# A nanobody against the strand face of a DUF3006 protein

The binder covered several strands and their adjoining loops on a DUF3006 domain-containing protein from Gammaproteobacteria, a surface mixing aromatic, aliphatic and charged side chains.

Target sequence: MKFDMSIDDNYASFIDKESGEAVFVESFDNVDFEVRIGTVTDSQEAGIIRAKTSDELNTKLEEVFRKFKGK

Starting nanobody (VHH): QVQLVESGGGLVQAGGSLRLSCAASGSIADAKLLGWYRQAPGKQRELVAVIQSNGKIIYADSVEGRSTISSDNAKNTVYLQLSSLKPEDTAVYYCNAVLRSPSSGRRHAHYWGQGTQVTVSS

The predicted pose of the binder on its target:
Amino acid sequence: MKFDMSIDDNYASFIDKESGEAVFVESFDNVDFEVRIGTVTDSQEAGIIRAKTSDELNTKLEEVFRKFKGK
Amino acid sequence: QVQLVESGGGLVQAGGSLRLSCAASGSIADAKLLGWYRQAPGKQRELVAVIQSNGKIIYADSVEGRSTISSDNAKNTVYLQLSSLKPEDTAVYYCNAVLRSPSSGRRHAHYWGQGTQVTVSS
């Protein structure tokens, strides 16, 4: 799954075509990004990312997703 | 509260085509996810096609090349064109959208339709 959220977006969705896994990211201040991981019908909180750039945000999304899958 | 209503399902012979429509009671112009999922009896709801927040379209491998998802923001409607239908495409098809909640104005919510039955006979 590739993450390409803009730091300026207040919501993003990413869906894996093979597994149906979903990542949802919401932010109200574009500094703290709330992450949910699961499926479109059943997702759970996976943490909050703080980021100042899109590159930092997407790198941290990959880390949170990897940690979630490893659990 | 936004409502999604699917239509266009029915009984079709294998090899046939259907166009599914999903009418939203509110704007979909700023949707963060627009999609179609399906559920066959005894199975989990599975991806068919989605338009992600970044505009990228994702198709399940089982329907890639035989399906097209699109939207018409002026009509607040999402479409799924299915062709070369197979008996294994038989399922209830659900429209899904992630939209800004009318009550909060800032937080987004997931909305689901009631589903439309597609039955493909051999």

Numbering is sequential along each chain and follows no antibody scheme. Every structure was predicted, and every outcome came from comparing those computed interfaces, with nothing measured.

At the start, the binder's CDR1 lay over target Y11, S13 and I15, while CDR2 followed the stretch from A12 to K17. CDR3 reached target Y11, F24, E26, F28 and E34, and the framework met I15, K17, V40 and T41. Each round made its swaps in the binder, starting from the running best.

## The CDRs along the Y11 to I15 strand

Round 1 made the swaps K32G/I58G/H108R, and the predicted verdict was strongly destabilizing for binding. Binder K32 and H108 had both rested on target Y11, H108 had hydrogen bonded to target E26, and I58 had leaned on target K17. The variant could not be placed with confidence. Losing two side chains and a ring plausibly weakened all three CDRs at once, though no swap could be singled out.

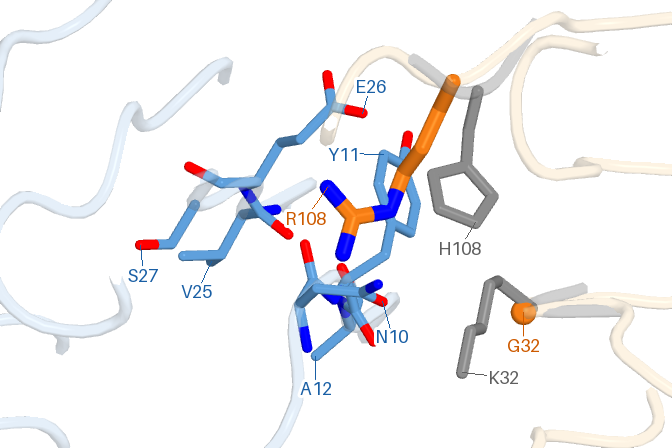
H108R and K32G laid onto the earlier pose near target Y11 and E26, with old side chains gray, new ones orange and target residues blue. Dashes in these pictures mark polar contacts in a single prediction; a bond that most other predictions lack is treated as absent in the text.

Given S53G/N54G in round 2, predicted binding dropped. In CDR2, S53 had sat against target A12 and hydrogen bonded with S13, and N54 had bonded to target D4. Neither glycine kept a lasting contact, and binder K32 lost its backbone bond to target S13. The small polar side chains probably pinned this turn, which glycines would leave more flexible.

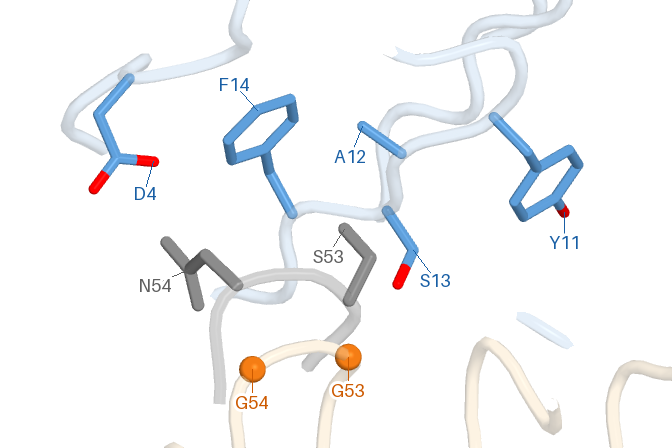
S53G and N54G beside target D4, A12 and S13.

The round 3 mutant, L33E/Y59T, showed enhanced binding in the prediction and became the running best. In CDR1, L33 had lain against target S13 and I15, whereas E33 hydrogen bonded to S13. Binder Q52 gained bonds to that serine too, and D61 gained a backbone bond with target K17, although a few other contacts lapsed. Binder position 59 only grazed K17 before and after, so polar partners for the serine seemed the likelier source of the gain.

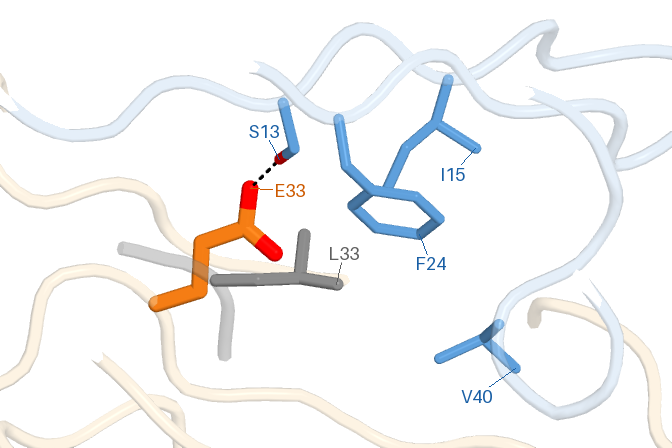
L33E among target S13, I15, F24 and V40.

Applied to this new running best in round 4, Q52W/H108R was predicted to be highly detrimental to binding. The swaps removed the glutamine bonded to target S13 and the histidine between target Y11 and E26, and no reliable pose emerged. Arginine might seem a natural partner for E26, but both variants carrying H108R fared badly, each with other swaps present.

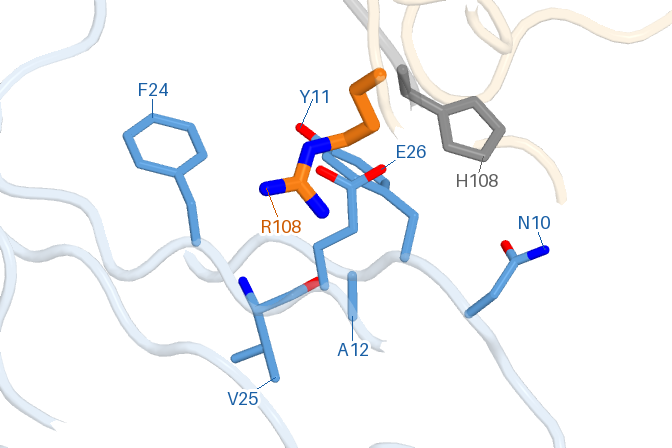
H108R laid onto the earlier pose, near target Y11, F24 and E26.

## The I15 patch and the F28 loop

In round 5, the computed affinity of E33S/V50D/R107Y declined steeply relative to the running best. Binder E33 had bonded to target S13, and R107 in CDR3 had lain on target F28 while forming a salt bridge with E34. The variant's placement was uncertain. Serine has less reach, tyrosine lacks the positive charge, and aspartate at CDR2 position 50 would sit near the hydrophobic target I15, so any of the three could have hurt.

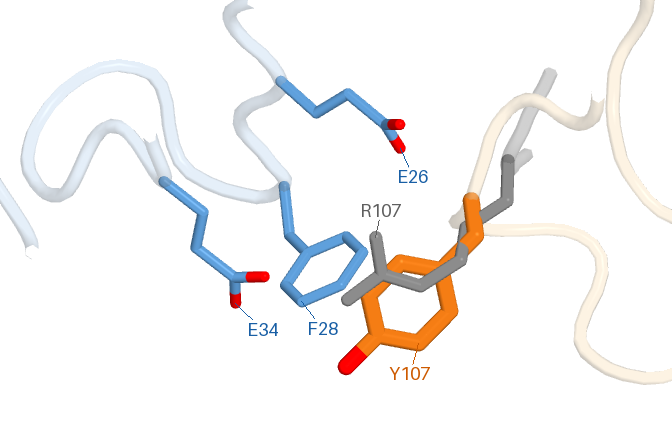
R107Y beside target E26, F28 and E34.

For round 6 the change was V50K/I58V/R100H, and the modelled effect on binding was severely destabilizing. Binder V50 and I58 had only brushed target I15, and R100 in CDR3 had held no steady contact, yet the variant found no convincing pose. Such light contacts explained little, although a long, charged lysine may have fitted poorly beside I15.

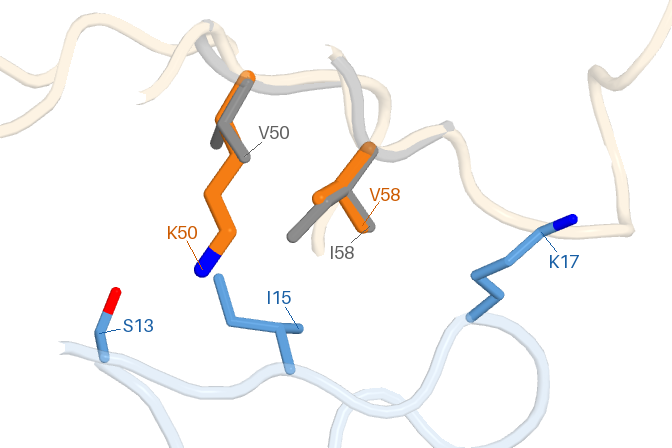
V50K and I58V laid onto the earlier pose, near target S13, I15 and K17.

With R100L/R107T in round 7, predicted binding stayed about level, and the swaps were not kept. Binder position 100 remained without a stable partner. T107 gave up arginine's contacts with target F28 and E34 and merely skimmed E26. Those contacts were apparently dispensable in this design, unless R100L offset their loss.

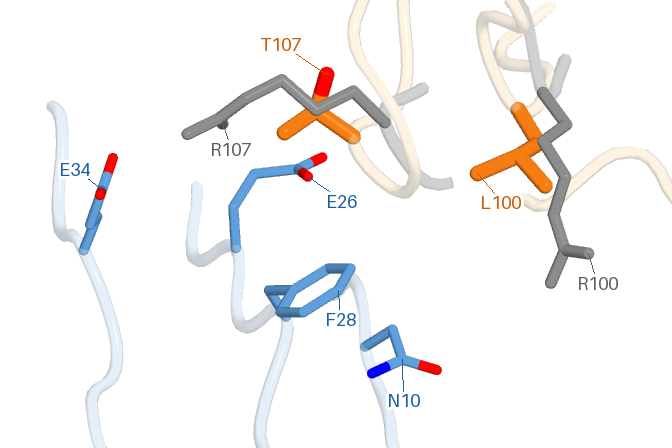
R107T and R100L with target N10, E26, F28 and E34.

Round 8 produced the mutant Q52W/I58L, whose predicted binding was enhanced, and both CDR2 swaps were carried forward. W52 kept a hydrogen bond to target S13 and added packing on I15. L58 settled against target I15 and K17, which isoleucine had hardly reached. Tryptophan offers a ring NH and a broad nonpolar face, which may have suited a serine lying beside an isoleucine. Its acceptance here also pointed toward H108R as the trouble in round 4.

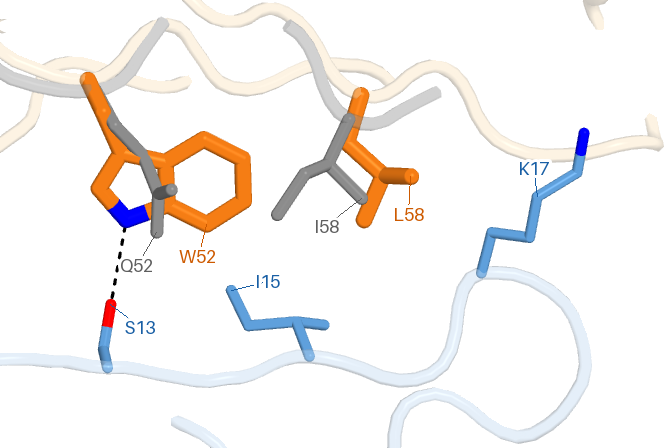
Q52W and I58L against target S13, I15 and K17.

## The N10 and Y11 corner and the CDR2 flank

In round 9, A29S/R100G/H108F was predicted to be beneficial for binding, and it became the running best. F108 lost histidine's side-chain bond to target E26 but kept the backbone bond, and its ring covered target N10 as well as Y11. Binder position 29 engaged nothing steadily in either form, and G100 shed only a faint touch on N10. Broader packing by F108 was the most visible explanation, though glycine may also have reshaped CDR3. The gain came despite lost contacts from binder W52, E64 and R106 to target I15, K17 and F28, respectively.

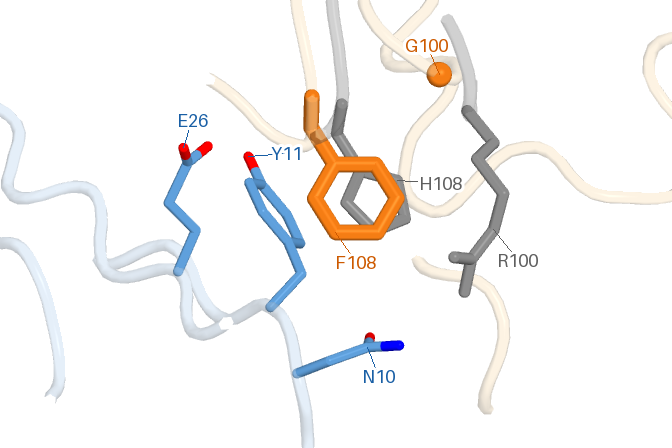
H108F and R100G near target N10, Y11 and E26.

In silico, the affinity of the round 10 variant, K32R/W52D, fell far below that of the running best. R32 stayed on target Y11 but lacked lysine's hydrogen bond to N10. D52 did not maintain tryptophan's bond to target S13, and binder L58 came away from target I15. A short, charged side chain probably could not fill the tryptophan's place, though the CDR1 swap may have shared the cost.

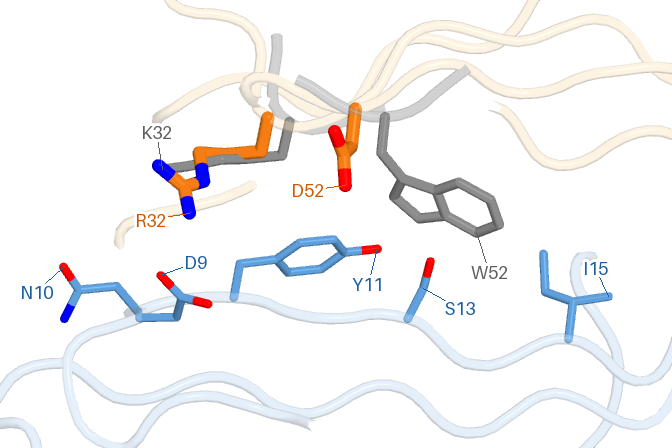
K32R and W52D with target N10, Y11, S13 and I15.

Round 11 introduced L58F/T59K/G105Y, with a computed verdict of heavily destabilizing for binding. F58 lay on target K17 in place of I15, and K59 made a backbone bond to K17. In CDR3, G105 had been just within reach of target E26, F28 and E34, while Y105 held none of them. Uncovering I15 or losing glycine's flexibility may have mattered, but the contacts did not fully explain so large a fall.

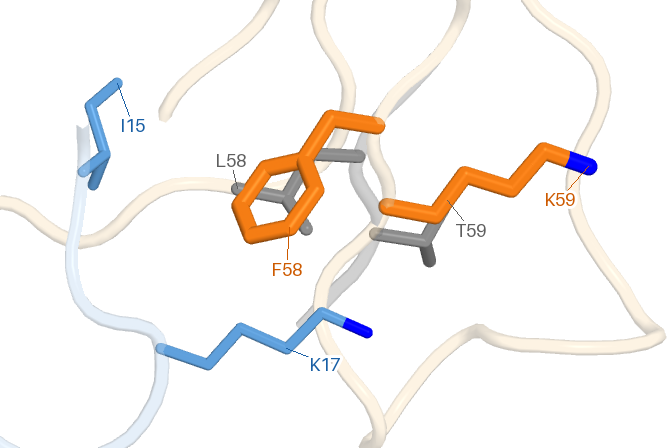
L58F and T59K beside target I15 and K17.

## CDR3 along E26 to F28

Given R107W/F108H in round 12, modelled binding dropped sharply. In the running best, R107 rested on target N10 and F28 and hydrogen bonded with E26 and the backbone of S27. W107 retained only the F28 contact. H108 still covered target N10 and Y11 but lacked the backbone bond to E26. CDR3 seemed to need these bonds as well as packing, and R107 had a broader role than in round 7.

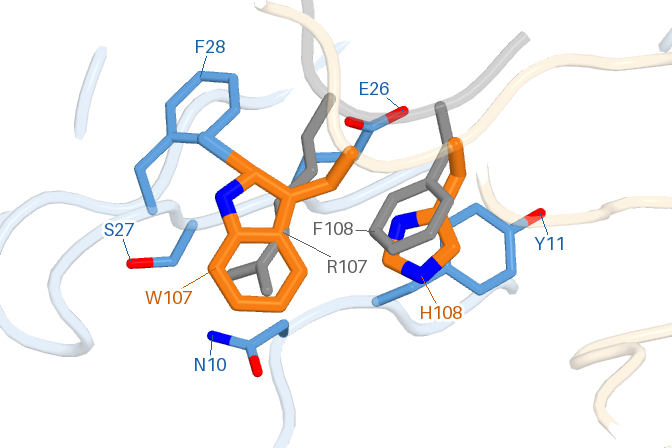
R107W and F108H among target N10, Y11, E26, S27 and F28.

The round 13 mutant, L58I/F108H, had greatly diminished binding in the prediction. It replaced the leucine on target I15 and the phenylalanine on target N10 and Y11, and no dependable pose remained. Both swaps restored starting residues that had supported a pose before, so the size of the loss suggested that their effect depended on the other changes made since.

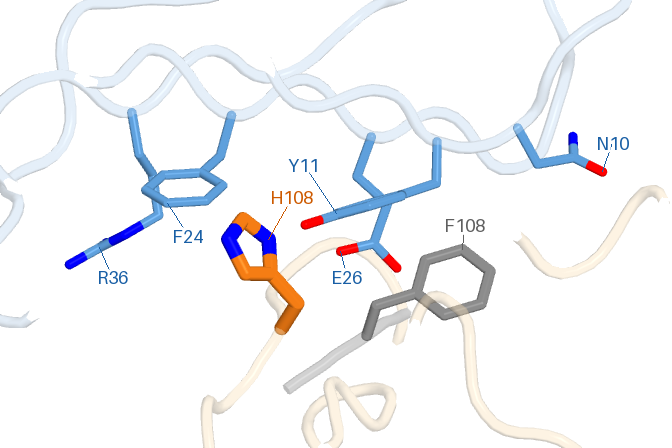
F108H near target N10, Y11, F24 and E26.

Applied in round 14, V50A/R107K was predicted to be very detrimental to binding. Binder V50 had made only glancing contact with target I15, whereas R107 had tied CDR3 to target N10 and E26 through F28. The variant could not be positioned reliably. Lysine keeps the charge but lacks arginine's flat, multiply bonding guanidinium group, which may have counted here, as might a gap left by alanine.

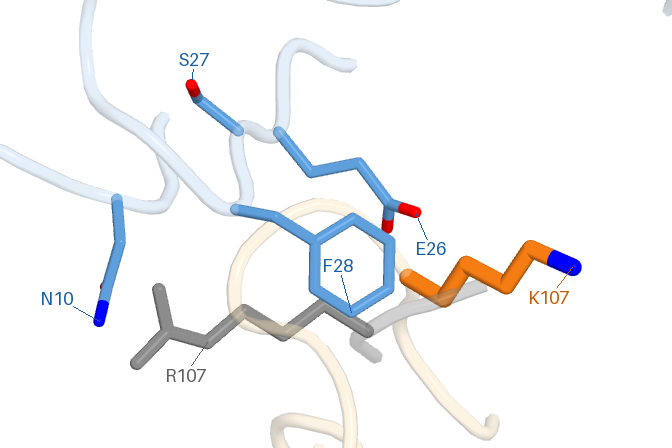
R107K laid onto the earlier pose, beside target N10, E26, S27 and F28.

## The central strand and its neighboring loops

In round 15, the computed affinity of E33L/V98F declined greatly against the running best. E33 had hydrogen bonded to target Y11 and S13, and V98 in CDR3 had nestled against Y11. No trustworthy pose was found. Leucine cannot bond to those hydroxyl groups, and phenylalanine may have crowded a tyrosine already flanked by binder K32 and F108.

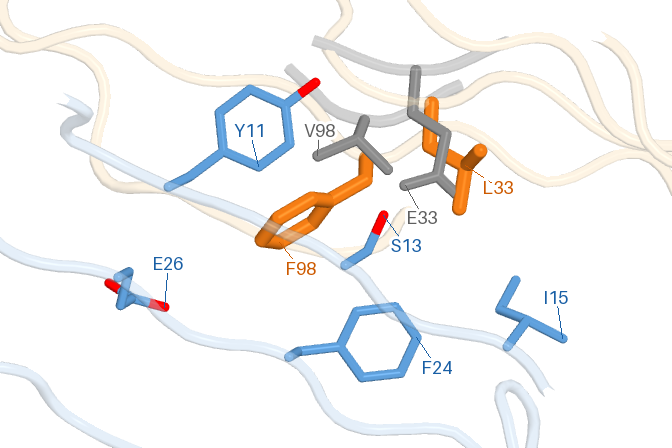
E33L and V98F with target Y11, S13, I15 and F24.

The change in round 16 was W52F/L58R, predicted to be strongly destabilizing for binding. W52 and L58 had held target S13 and I15. The binder now shifted, placing F52 on target E26 and F28 and leaving R58 at the fringe of N10, while F108 lost its backbone bond to E26. Removing the ring NH and bringing a charge to a nonpolar patch plausibly released CDR2 from its site.

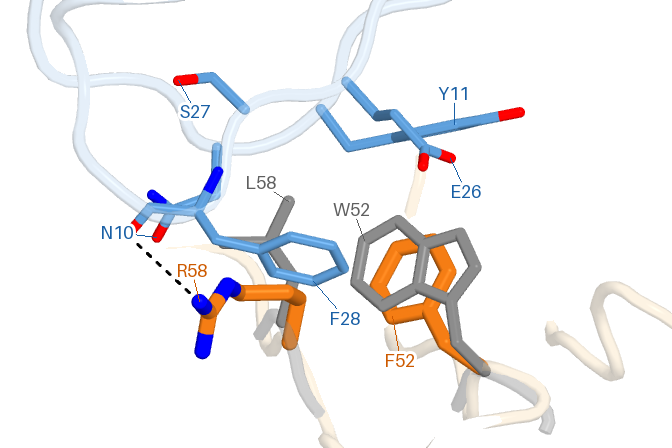
L58R and W52F near target N10, E26 and F28, with the old binder laid onto the new pose.

With R106I/R107V in round 17, expected binding dropped. R106 had formed a salt bridge with target E26, albeit close to the like charge of target R36. I106 only brushed target F28, V107 kept just the F28 packing, and F108 lost its backbone bond to E26. Any relief from repulsion apparently did not repay the lost polar contacts.

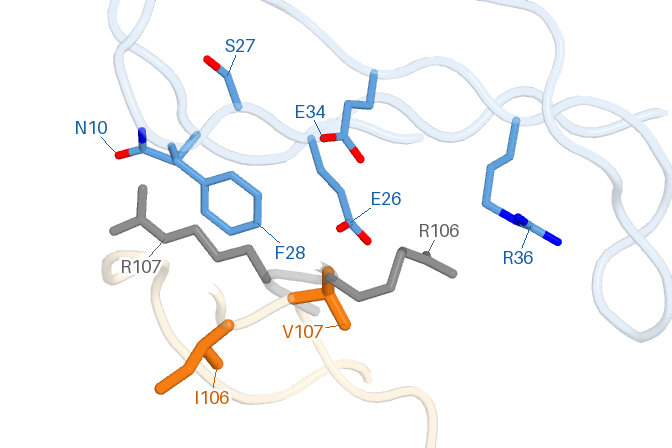
R107V and R106I among target E26, S27, F28 and R36.

For the round 18 mutant, E33R/F108S, predicted binding was severely diminished. The swaps reversed the charge of the residue bonded to target Y11 and S13 and removed the ring covering N10 and Y11. The variant had no well-defined placement, possibly because Y11 lost two partners together.

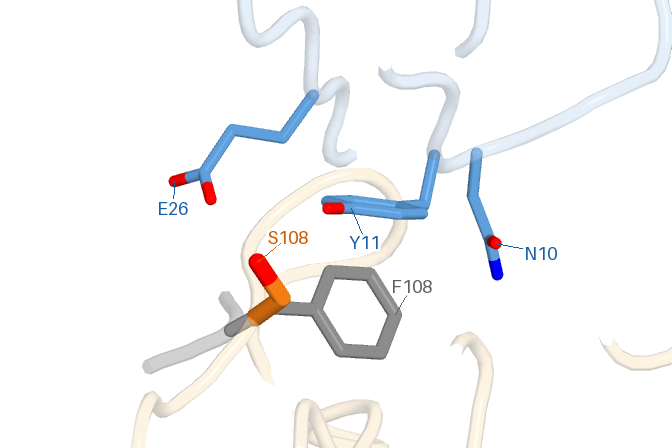
F108S laid onto the earlier pose, near target N10, Y11 and E26.

## The interface as a whole

The best design overall came from round 9 and carried A29S/L33E/Q52W/I58L/Y59T/R100G/H108F. Its predicted binding was far better than that of the start, and its interface was modelled with confidence.

Final sequence: QVQLVESGGGLVQAGGSLRLSCAASGSISDAKELGWYRQAPGKQRELVAVIWSNGKILTADSVEGRSTISSDNAKNTVYLQLSSLKPEDTAVYYCNAVLGSPSSGRRFAHYWGQGTQVTVSS

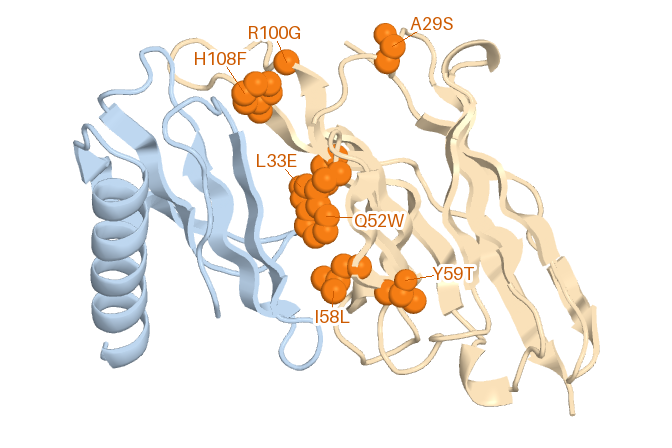
The final complex, with the target pale blue, the binder pale orange and side chains that differ from the start as orange spheres.

The predictions favored a binder that surrounded target Y11 and gave target S13 hydrogen-bonding partners. Binder K32, a compact V98 and an aromatic F108 enclosed the tyrosine, E33 bonded to both residues, and W52 also bonded to the serine. Leucine at 58 covered target I15, and small polar residues at 53 and 54 were preferred to glycines. In CDR3, arginines at 106 and 107 engaged target E26 through F28, with backbone bonds from 107 and 108 to E26. Binder Y37, R45, D61, H110 and W112 completed the interface but were never varied.

The predictions disfavored variants with a charge at binder positions 50, 52 or 58, arginine or serine at 108, extra bulk at 98 or 105, or a replacement for E33. Replacing R107 was tolerated once, early on, but every such variant lost ground after it had gained its wider contacts. Because swaps always came in groups, these preferences remain inferences. Together they favored nonpolar cover for target Y11 and I15, with the hydrogen bonds to S13 and E26 left intact.